The target is outer membrane protein W from Comamonadaceae, and the sequence used may represent one domain of it: MKKSNIRRLASLTVLCAITGGAAAQESPWFVRMGATSVQHQSDADIAVGGGAVPGSGLNLSDASALTAEFGYWLTPSVALRGLVGFPLLKTRAEGRGTLAPVGELGKITYAPLVVTATYSFDLGSVKPYVGAGIGYVGITDTKDGALKNLKVDSGFGSVLQVGVDIPIDKTWGVFLDYRKLYWKTKATGTVPAFGGAPAQVDLNPSPSAVTIGVSMRF

The site consists largely of glycine-rich loops, with short stretches of helix and strand. Its side chains are mostly small or nonpolar, and none is charged.

The starting design is an 89-residue minibinder: MEEVFEKVEKLAELVEDEKQAKKALEKLEELDKKLEDYPGEKESFVYNASLYLDFVEENYKKGNISLKDARDSFKVIIMMKNYVDRELN

Predicted complex (target, then binder):
């Protein structure tokens, strides 16, 4: 039996116990709340009646939300984070190019759920961090426009996160956060202006979110 | 269908693309003959195509769509024709 392996296991056990005792110093739990601005990519491939629509595109409008993040410090540097938005995010899909004549294609309401792990660097007065994770985008509502019976697929994506915490005291801090969710999806409907032809839209919304707010360790 | 033919010709002059417009007119003539037996479908197509072409002309003049997109609209008219033609069979 190698002494270094036992030493590593014992060190982890003692560290957990010491961290547990020293964690009376601060709870490992924290919450963050902030105002978030979201920008969507407008890359889209649009087919109507089985054929690609020449010169067509769409735009996805920006959105804003209040966001809440709940987290747990696994170590002084590593945190697990769960994030949701309030209210739900709304984006408007508007036709572009040869589809501009049909105007708004529809409205999409969605709820992101994001789980990340981050590594923080203690630089004294600021603690920058980087992280990654996964997100699930649930489509909670659609409203028809030029596309009738609009359906948009829910789905998963990967997340990159960077940000900075600026501690005020042991409990409170302020933060700036950036998240990119890499997410592609599909939308379907029918187009009355094309005689009720079926449409399929392949979308790459991949939202970028910037959040500023306050944190509380409890 | 005369309304649609006139709007295609007007747009063709505006965007200086007689070749694409001629292709669209040829396809529309094919559809017009078939729609003689389907007056309800003819009325619906004329309404939708006219509205689309009016919008393209108006927004091109306002600078809201590009010359390329305005020229591509003739292809969209052909797509509308092809779908209606397919559904009549």
């Amino acid at each position: 039996m190698k002494k270094s392996n036992i030493r590593r296991l014992a060190s982890l056990t003692v560290l957990c116990a010491i961290t547990g005792g020293a964690a009376a110093q601060e709870s490992p739990w924290f919450v963050r709340m902030g105002a978030t601005s979201v920008q969507h990519q407008s890359d889209a491939d649009i087919a109507v009646g089985g054929g690609a629509v020449p010169g067509s595109g769409l735009n996805l409008s920006d959105a804003s939300a209040l966001t809440a993040e709940f987290g747990y410090w696994l170590t002084p540097s590593v945190a697990l984070r769960g994030l949701v938005g309030f209210p739900l995010l709304k984006t408007r899909a508007e036709g572009r190019g040869t589809l501009a004549p049909v105007g708004e294609l529809g409205k999409i309401t969605y709820a992101p759920l994001v789980v990340t792990a981050t590594y923080s660097f203690d630089l004294g007065s600021v603690k920058p961090y980087v992280g990654a994770g996964i997100g699930y985008v649930g489509i909670t509502d659609t409203k028809d426009g030029a596309l009738k019976n609009l359906k948009v697929d829910s789905g998963f994506g990967s997340v990159l996160q960077v940000g900075v915490d600026i501690p005020i005291d042991k409990t409170w801090g302020v933060f700036l956060d950036y998240r990119k969710l890499y997410w592609k999806t599909k939308a379907t409907g029918t187009v009355p202006a094309f005689g009720g032809a079926p449409a399929q839209v392949d979308l790459n919304p991949s939202p970028s979110a910037v959040t500023i707010g306050v944190s509380m360790r409890f | 269908m005369e309304e649609v033919f006139e709007k295609v010709e007007k747009l063709a002059e505006l965007v200086e693309d007689e070749k694409q417009a001629k292709k669209a007119l040829e396809k529309l003539e094919e559809l017009d003959k078939k729609l003689e037996d389907y007056p309800g479908e003819k009325e619906s197509f004329v309404y939708n195509a006219s509205l689309y072409l009016d919008f393209v002309e108006e927004n091109y003049k306002k600078g809201n769509i590009s010359l390329k997109d305005a020229r591509d609209s003739f292809k969209v008219i052909i797509m509308m024709k092809n779908y209606v033609d397919r559904e009549l069979n």

All structures and changes in binding described here are predictions rather than measurements. Binder helix 3 meets target T98, P101 and A193, while helix 4 lies against the target loops around P54, T98 and F194. Each variant introduces substitutions into the current lead, initially the starting design.

The first variant combines M to T at position 79 with Y to V at position 83. Binder M79 rests on target G51 through P54, and Y83 on target G49, A197 and P198. The variant is a poorer predicted binder and has no reliable pose. Both replacements are shorter and β-branched, which may cost surface coverage and helix stability.

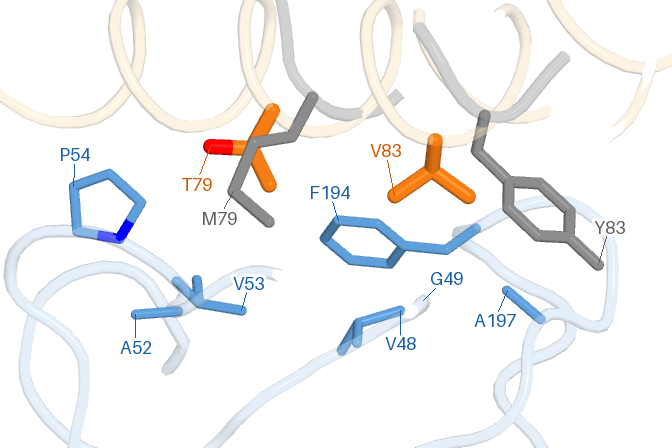
M to T at position 79 and Y to V at position 83, with old side chains gray, new ones orange and target residues, including G49, V53 and A197, blue. In every panel, a dashed line is a polar contact in that particular model; the description keeps to bonds found in a majority of the models.

Y to N at position 83 alone replaces the ring that meets target G49, A197 and P198. The substitution is computed to be unfavorable. The binder's placement becomes uncertain, but a small polar amide plausibly covers this shallow surface less well than a ring.

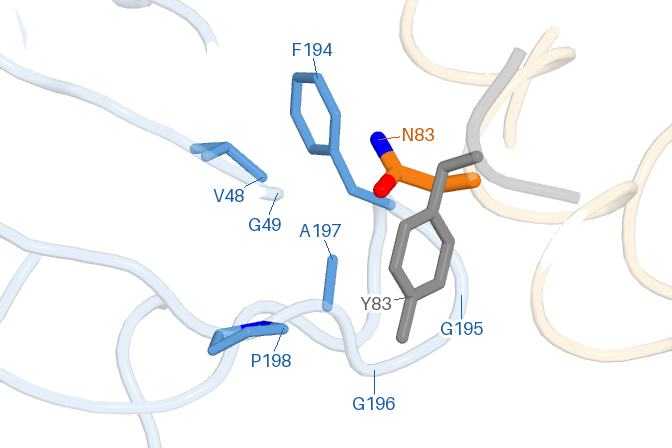
Y to N at position 83, near target G49, A197 and P198.

Next, M to Y at position 79 accompanies M to L at position 80. These methionines contact target G51 through P54 and target F194, respectively. The result is expected to be a much weaker binder, with no dependable pose. Methionine's flexibility may help it fit among the loops, although the two effects cannot be separated.

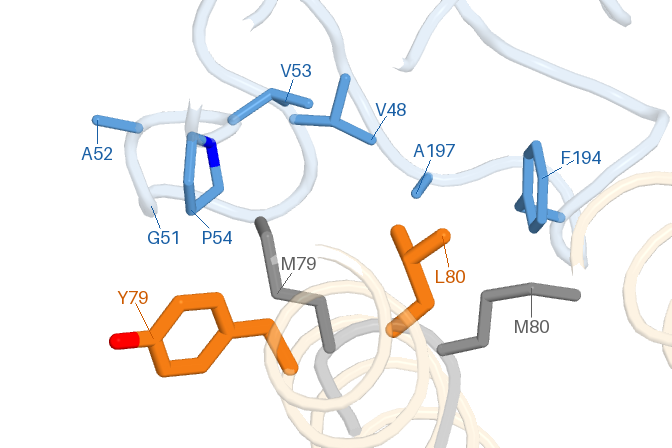
M to Y at position 79 and M to L at position 80, near target V53, P54 and F194.

D to R at position 72 is paired with Y to L at position 83. Binder D72 only grazes target P54, G55 and T98, whereas Y83 covers target G49, A197 and P198. The pair is computed to be unfavorable and leaves the pose unresolved. Loss of the ring is again a possible cause, though the charge reversal may contribute.

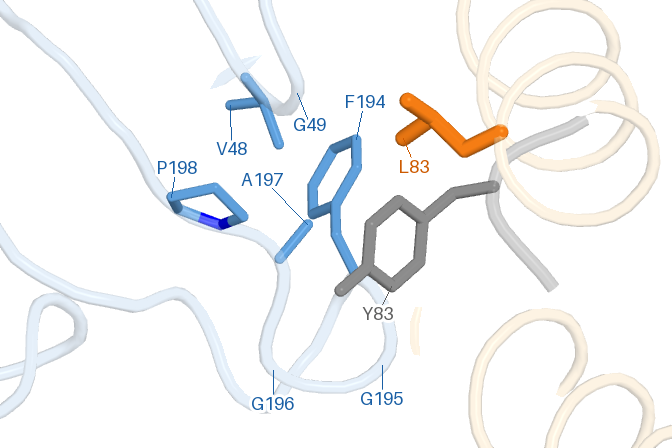
Y to L at position 83, near target G49, A197 and P198.

K to A at position 75 and V to H at position 76 alter one contact with target P54 and another with target T98 and F194. This is a far poorer predicted binder, which cannot be placed reliably. Histidine may be too bulky and polar for the valine's space, while alanine offers the proline little surface.

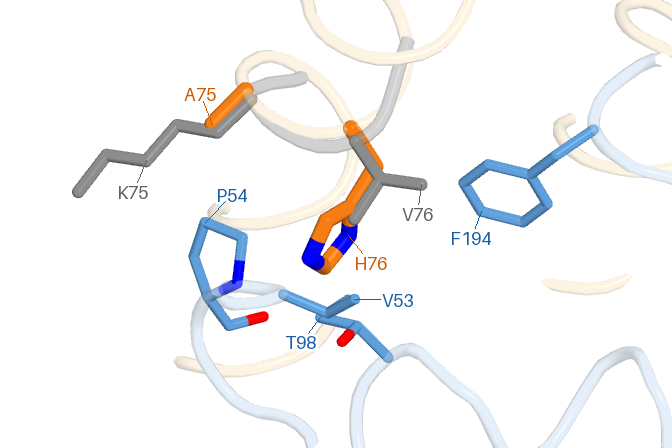
K to A at position 75 and V to H at position 76, overlaid on the earlier design's pose, near target P54, T98 and F194.

Another variant joins M to K at position 79 with R to M at position 86. Binder M79 lies along target G51 through P54, and R86 hydrogen-bonds to the backbone of target G49. The combination is computed to be strongly unfavorable. No clear pose emerges; presumably a charge suits this nonpolar loop poorly, and methionine cannot donate the hydrogen bond.

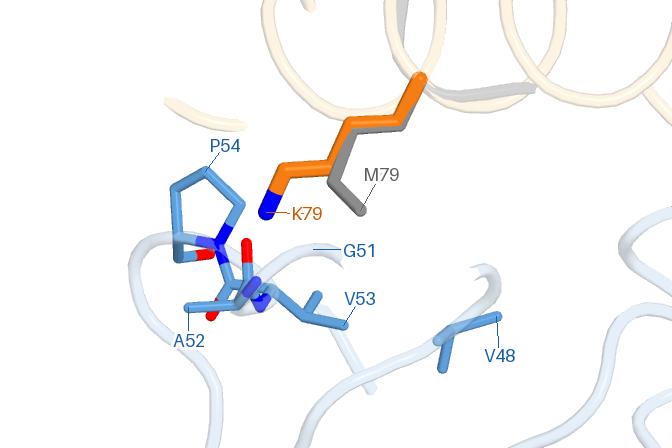
M to K at position 79, overlaid on the earlier design's pose, near target V48 and G51 through P54.

In helix 3, F to L at position 55 changes a residue that sits against target P101. The variant is expected to be a much stronger binder and becomes the current lead. Leucine touches the same proline, so the contacts do not explain the gain. A smaller, nonaromatic side chain may simply fit more easily.

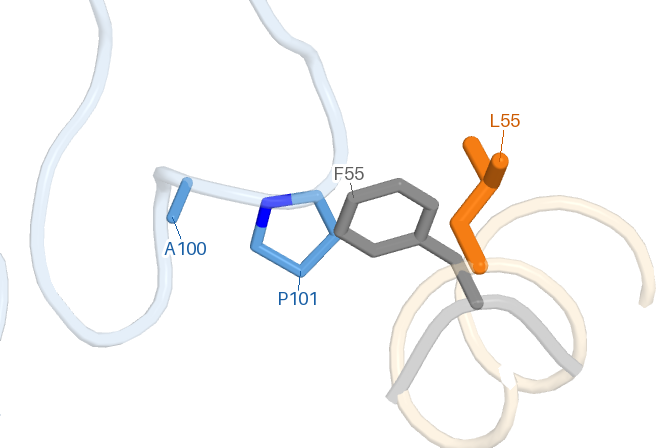
F to L at position 55, near target A100 and P101.

N to S at position 48 and K to Q at position 75 affect contacts with target A193 and P54, respectively. Together they give a poorer predicted binder. Binder Q75 retains its contact, but S48 only brushes target P192, A193 and G195, and binder Y52 loses target P101. Serine may be too short to keep helix 3 seated.

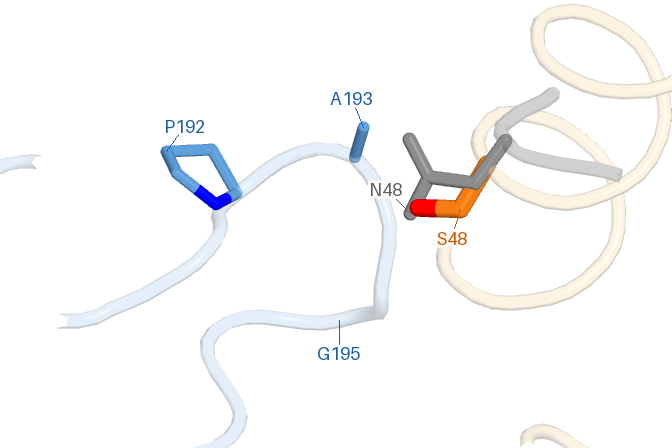
N to S at position 48, near target P192, A193 and G195.

N to S at position 48 is then combined with V to Y at position 56. In the current lead, N48 meets target A193 and V56 meets target P101. This variant is expected to be a much weaker binder, and its pose is uncertain. The larger penalty than in the preceding variant suggests that tyrosine crowds the proline.

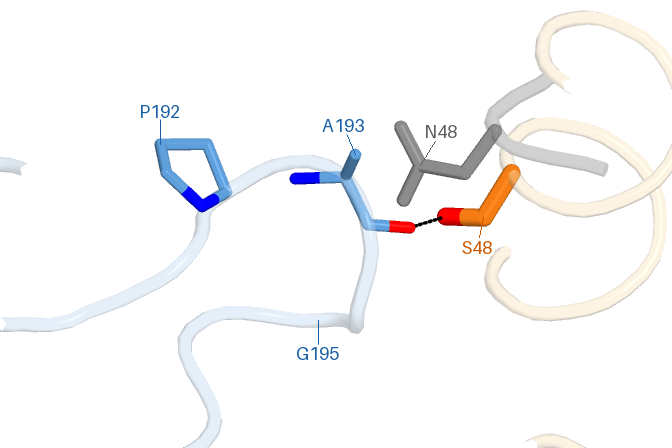
N to S at position 48, beside target P192, A193 and G195.

L to K at position 55 comes with N to F at position 59. Binder L55 contacts target P101, while N59 scarcely reaches target A100 and P101. The pair is computed to be favorable, and both substitutions are carried forward. K55 keeps the proline contact, probably through its aliphatic stem, F59 settles against both target residues, and binder M79 gains contact with target P54. Added nonpolar coverage is a likely reason, though neither substitution is isolated.

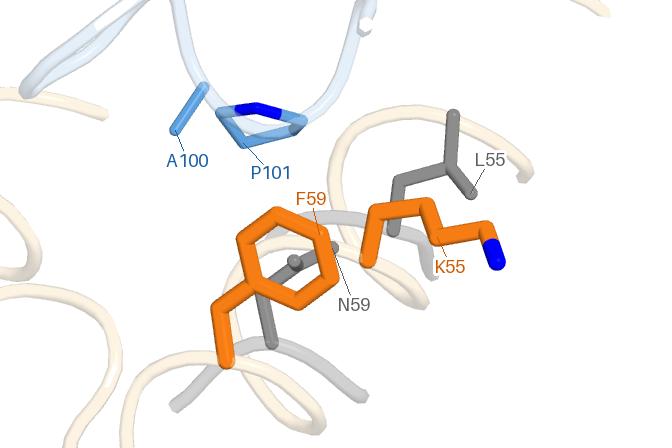
L to K at position 55 and N to F at position 59, near target A100 and P101.

The next substitutions are S to T at position 73 and V to Y at position 76. Binder S73 skims target T98, and V76 rests between target T98 and F194. The variant is a poorer predicted binder. T73 remains peripheral, Y76 meets target V53, L99 and F194, and binder Y52 gains target V102, but binder N48 loses a hydrogen bond to the backbone of target P192. The bulky ring may shift the whole interface.

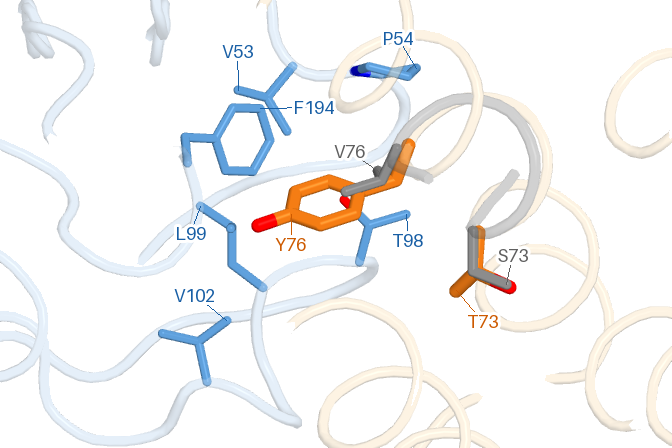
S to T at position 73 and V to Y at position 76, near target V53, T98, L99 and F194.

G to E at position 40 is tested with M to Y at position 80. Binder G40 has no persistent target contact, and M80 touches target F194. This better predicted binder becomes the current lead. Y80 lies against target F194 and G195 and hydrogen-bonds to the G195 backbone. Binder Y52 and M79 also gain F194, with M79 leaving target G51, A52 and P54 and reaching target V48. Because E40 forms no lasting contact, tyrosine is the likelier contributor, though it is not tested alone.

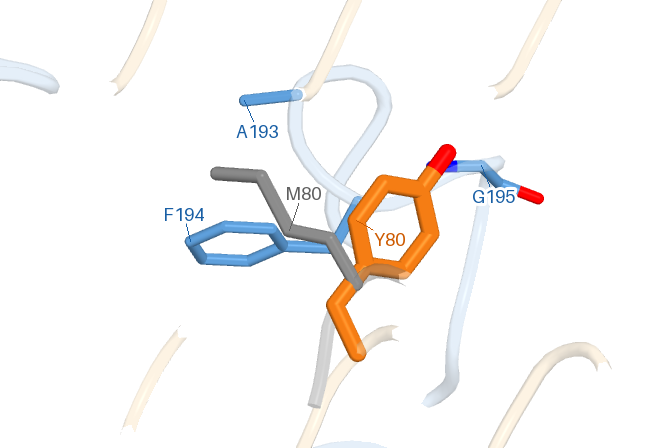
M to Y at position 80, near target A193, F194 and G195.

K to I at position 55 and Y to E at position 80 replace the lysine on target P101 and the tyrosine on target F194 and G195. The change is computed to be strongly unfavorable, with no trustworthy pose. Glutamate lacks both the ring and the hydroxyl donor, which probably matters, although isoleucine's branching may also interfere.

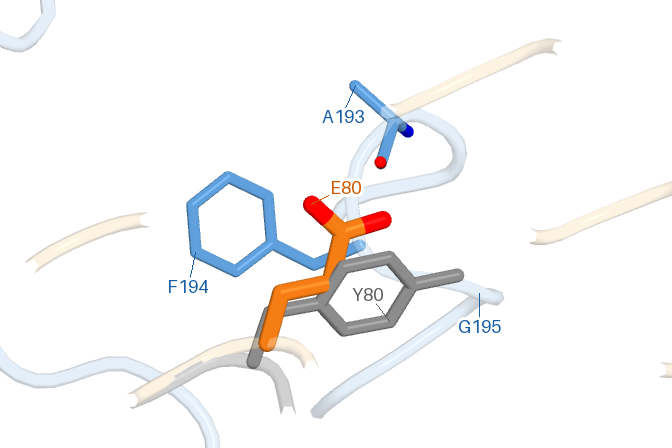
Y to E at position 80, near target A193, F194 and G195.

D to S at position 72 removes a charge that lightly touches target P54, G55 and T98. Predicted binding is essentially unchanged, and the current lead keeps D72. Serine makes the same glancing contacts, suggesting that this charge contributes little.

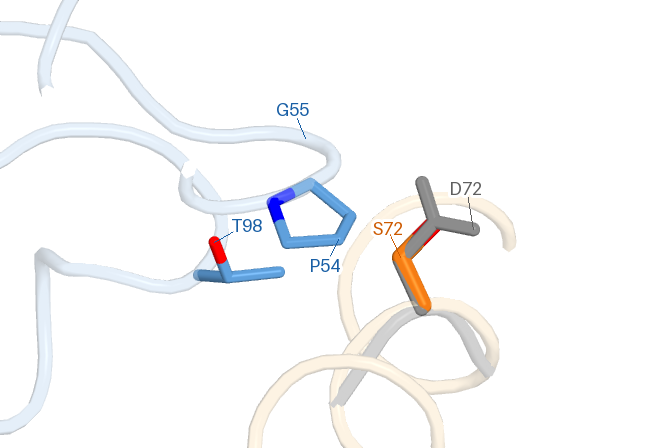
D to S at position 72, near target P54, G55 and T98.

N to I at position 48 is coupled with Y to M at position 83. Binder N48 contacts target A193, and Y83 spans target G49, A197 and P198. A far poorer predicted binder results. I48 keeps its contact, but M83 turns to target V48 and F194. Binder Y52 and V76 lose F194, and Y80 loses its hydrogen bond to target G195, so methionine may be disturbing its neighbors' packing.

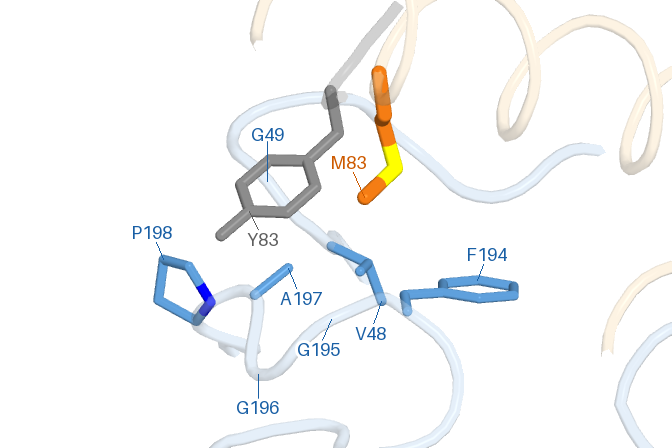
Y to M at position 83, near target V48, G49, F194 and P198.

F to V at position 59 shrinks the side chain covering target A100 and P101. The substitution is computed to be roughly neutral and is not adopted. Valine retains only P101, which suggests that the ring and its contact with A100 are dispensable.

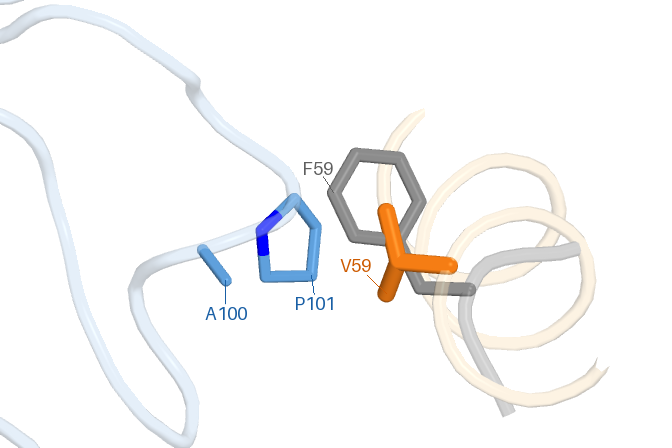
F to V at position 59, near target A100 and P101.

Y to M at position 80 is combined with E to S at position 87. Binder Y80 engages target F194 and G195, whereas E87 has no stable target contact. The variant is expected to be a weaker binder. M80 keeps only F194, binder Y52 and M79 lose that residue, and M79 returns from target V48 to G51, A52 and P54. With S87 also making no stable contact, this reversal supports a role for the tyrosine.

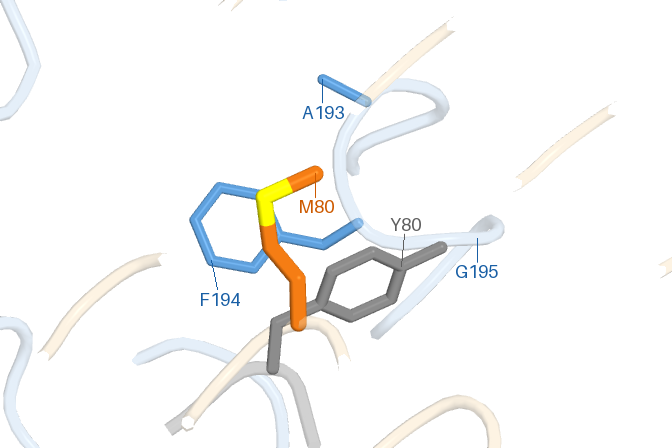
Y to M at position 80, near target A193, F194 and G195.

The best design overall carries G to E at position 40, F to K at position 55, N to F at position 59 and M to Y at position 80. It is a far better predicted binder than the starting design, and its interface is modelled with confidence.

Its sequence is: MEEVFEKVEKLAELVEDEKQAKKALEKLEELDKKLEDYPEEKESFVYNASLYLDKVEEFYKKGNISLKDARDSFKVIIMYKNYVDRELN

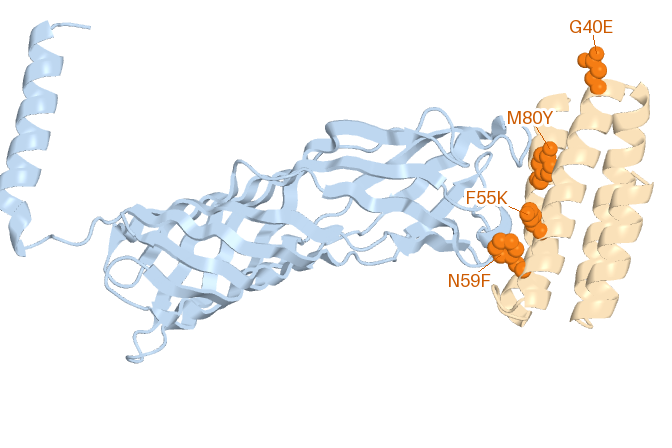
The final complex, with the target pale blue, the binder pale orange and side chains that differ from the start as orange spheres.

The predictions favor a binder that covers the target's nonpolar surfaces and hydrogen-bonds to its loop backbones. Binder Y52, V76, M79 and Y80 surround target F194, while Y52, Y80 and R86 bond to the backbones of target T98, G195 and G49, respectively. The preferred side chains appear to be compact and nonpolar at 76, flexible and nonpolar at 79, and tyrosine at 80 and 83, with asparagine retained at 48. Against target P101, leucine is favored over phenylalanine at binder position 55, and lysine serves there alongside a nonpolar residue at 59. Although most evidence comes from paired substitutions, the predictions argue against bulky rings at 56, 76 and 79, charges at 79 and 80, and removing the ring at 83.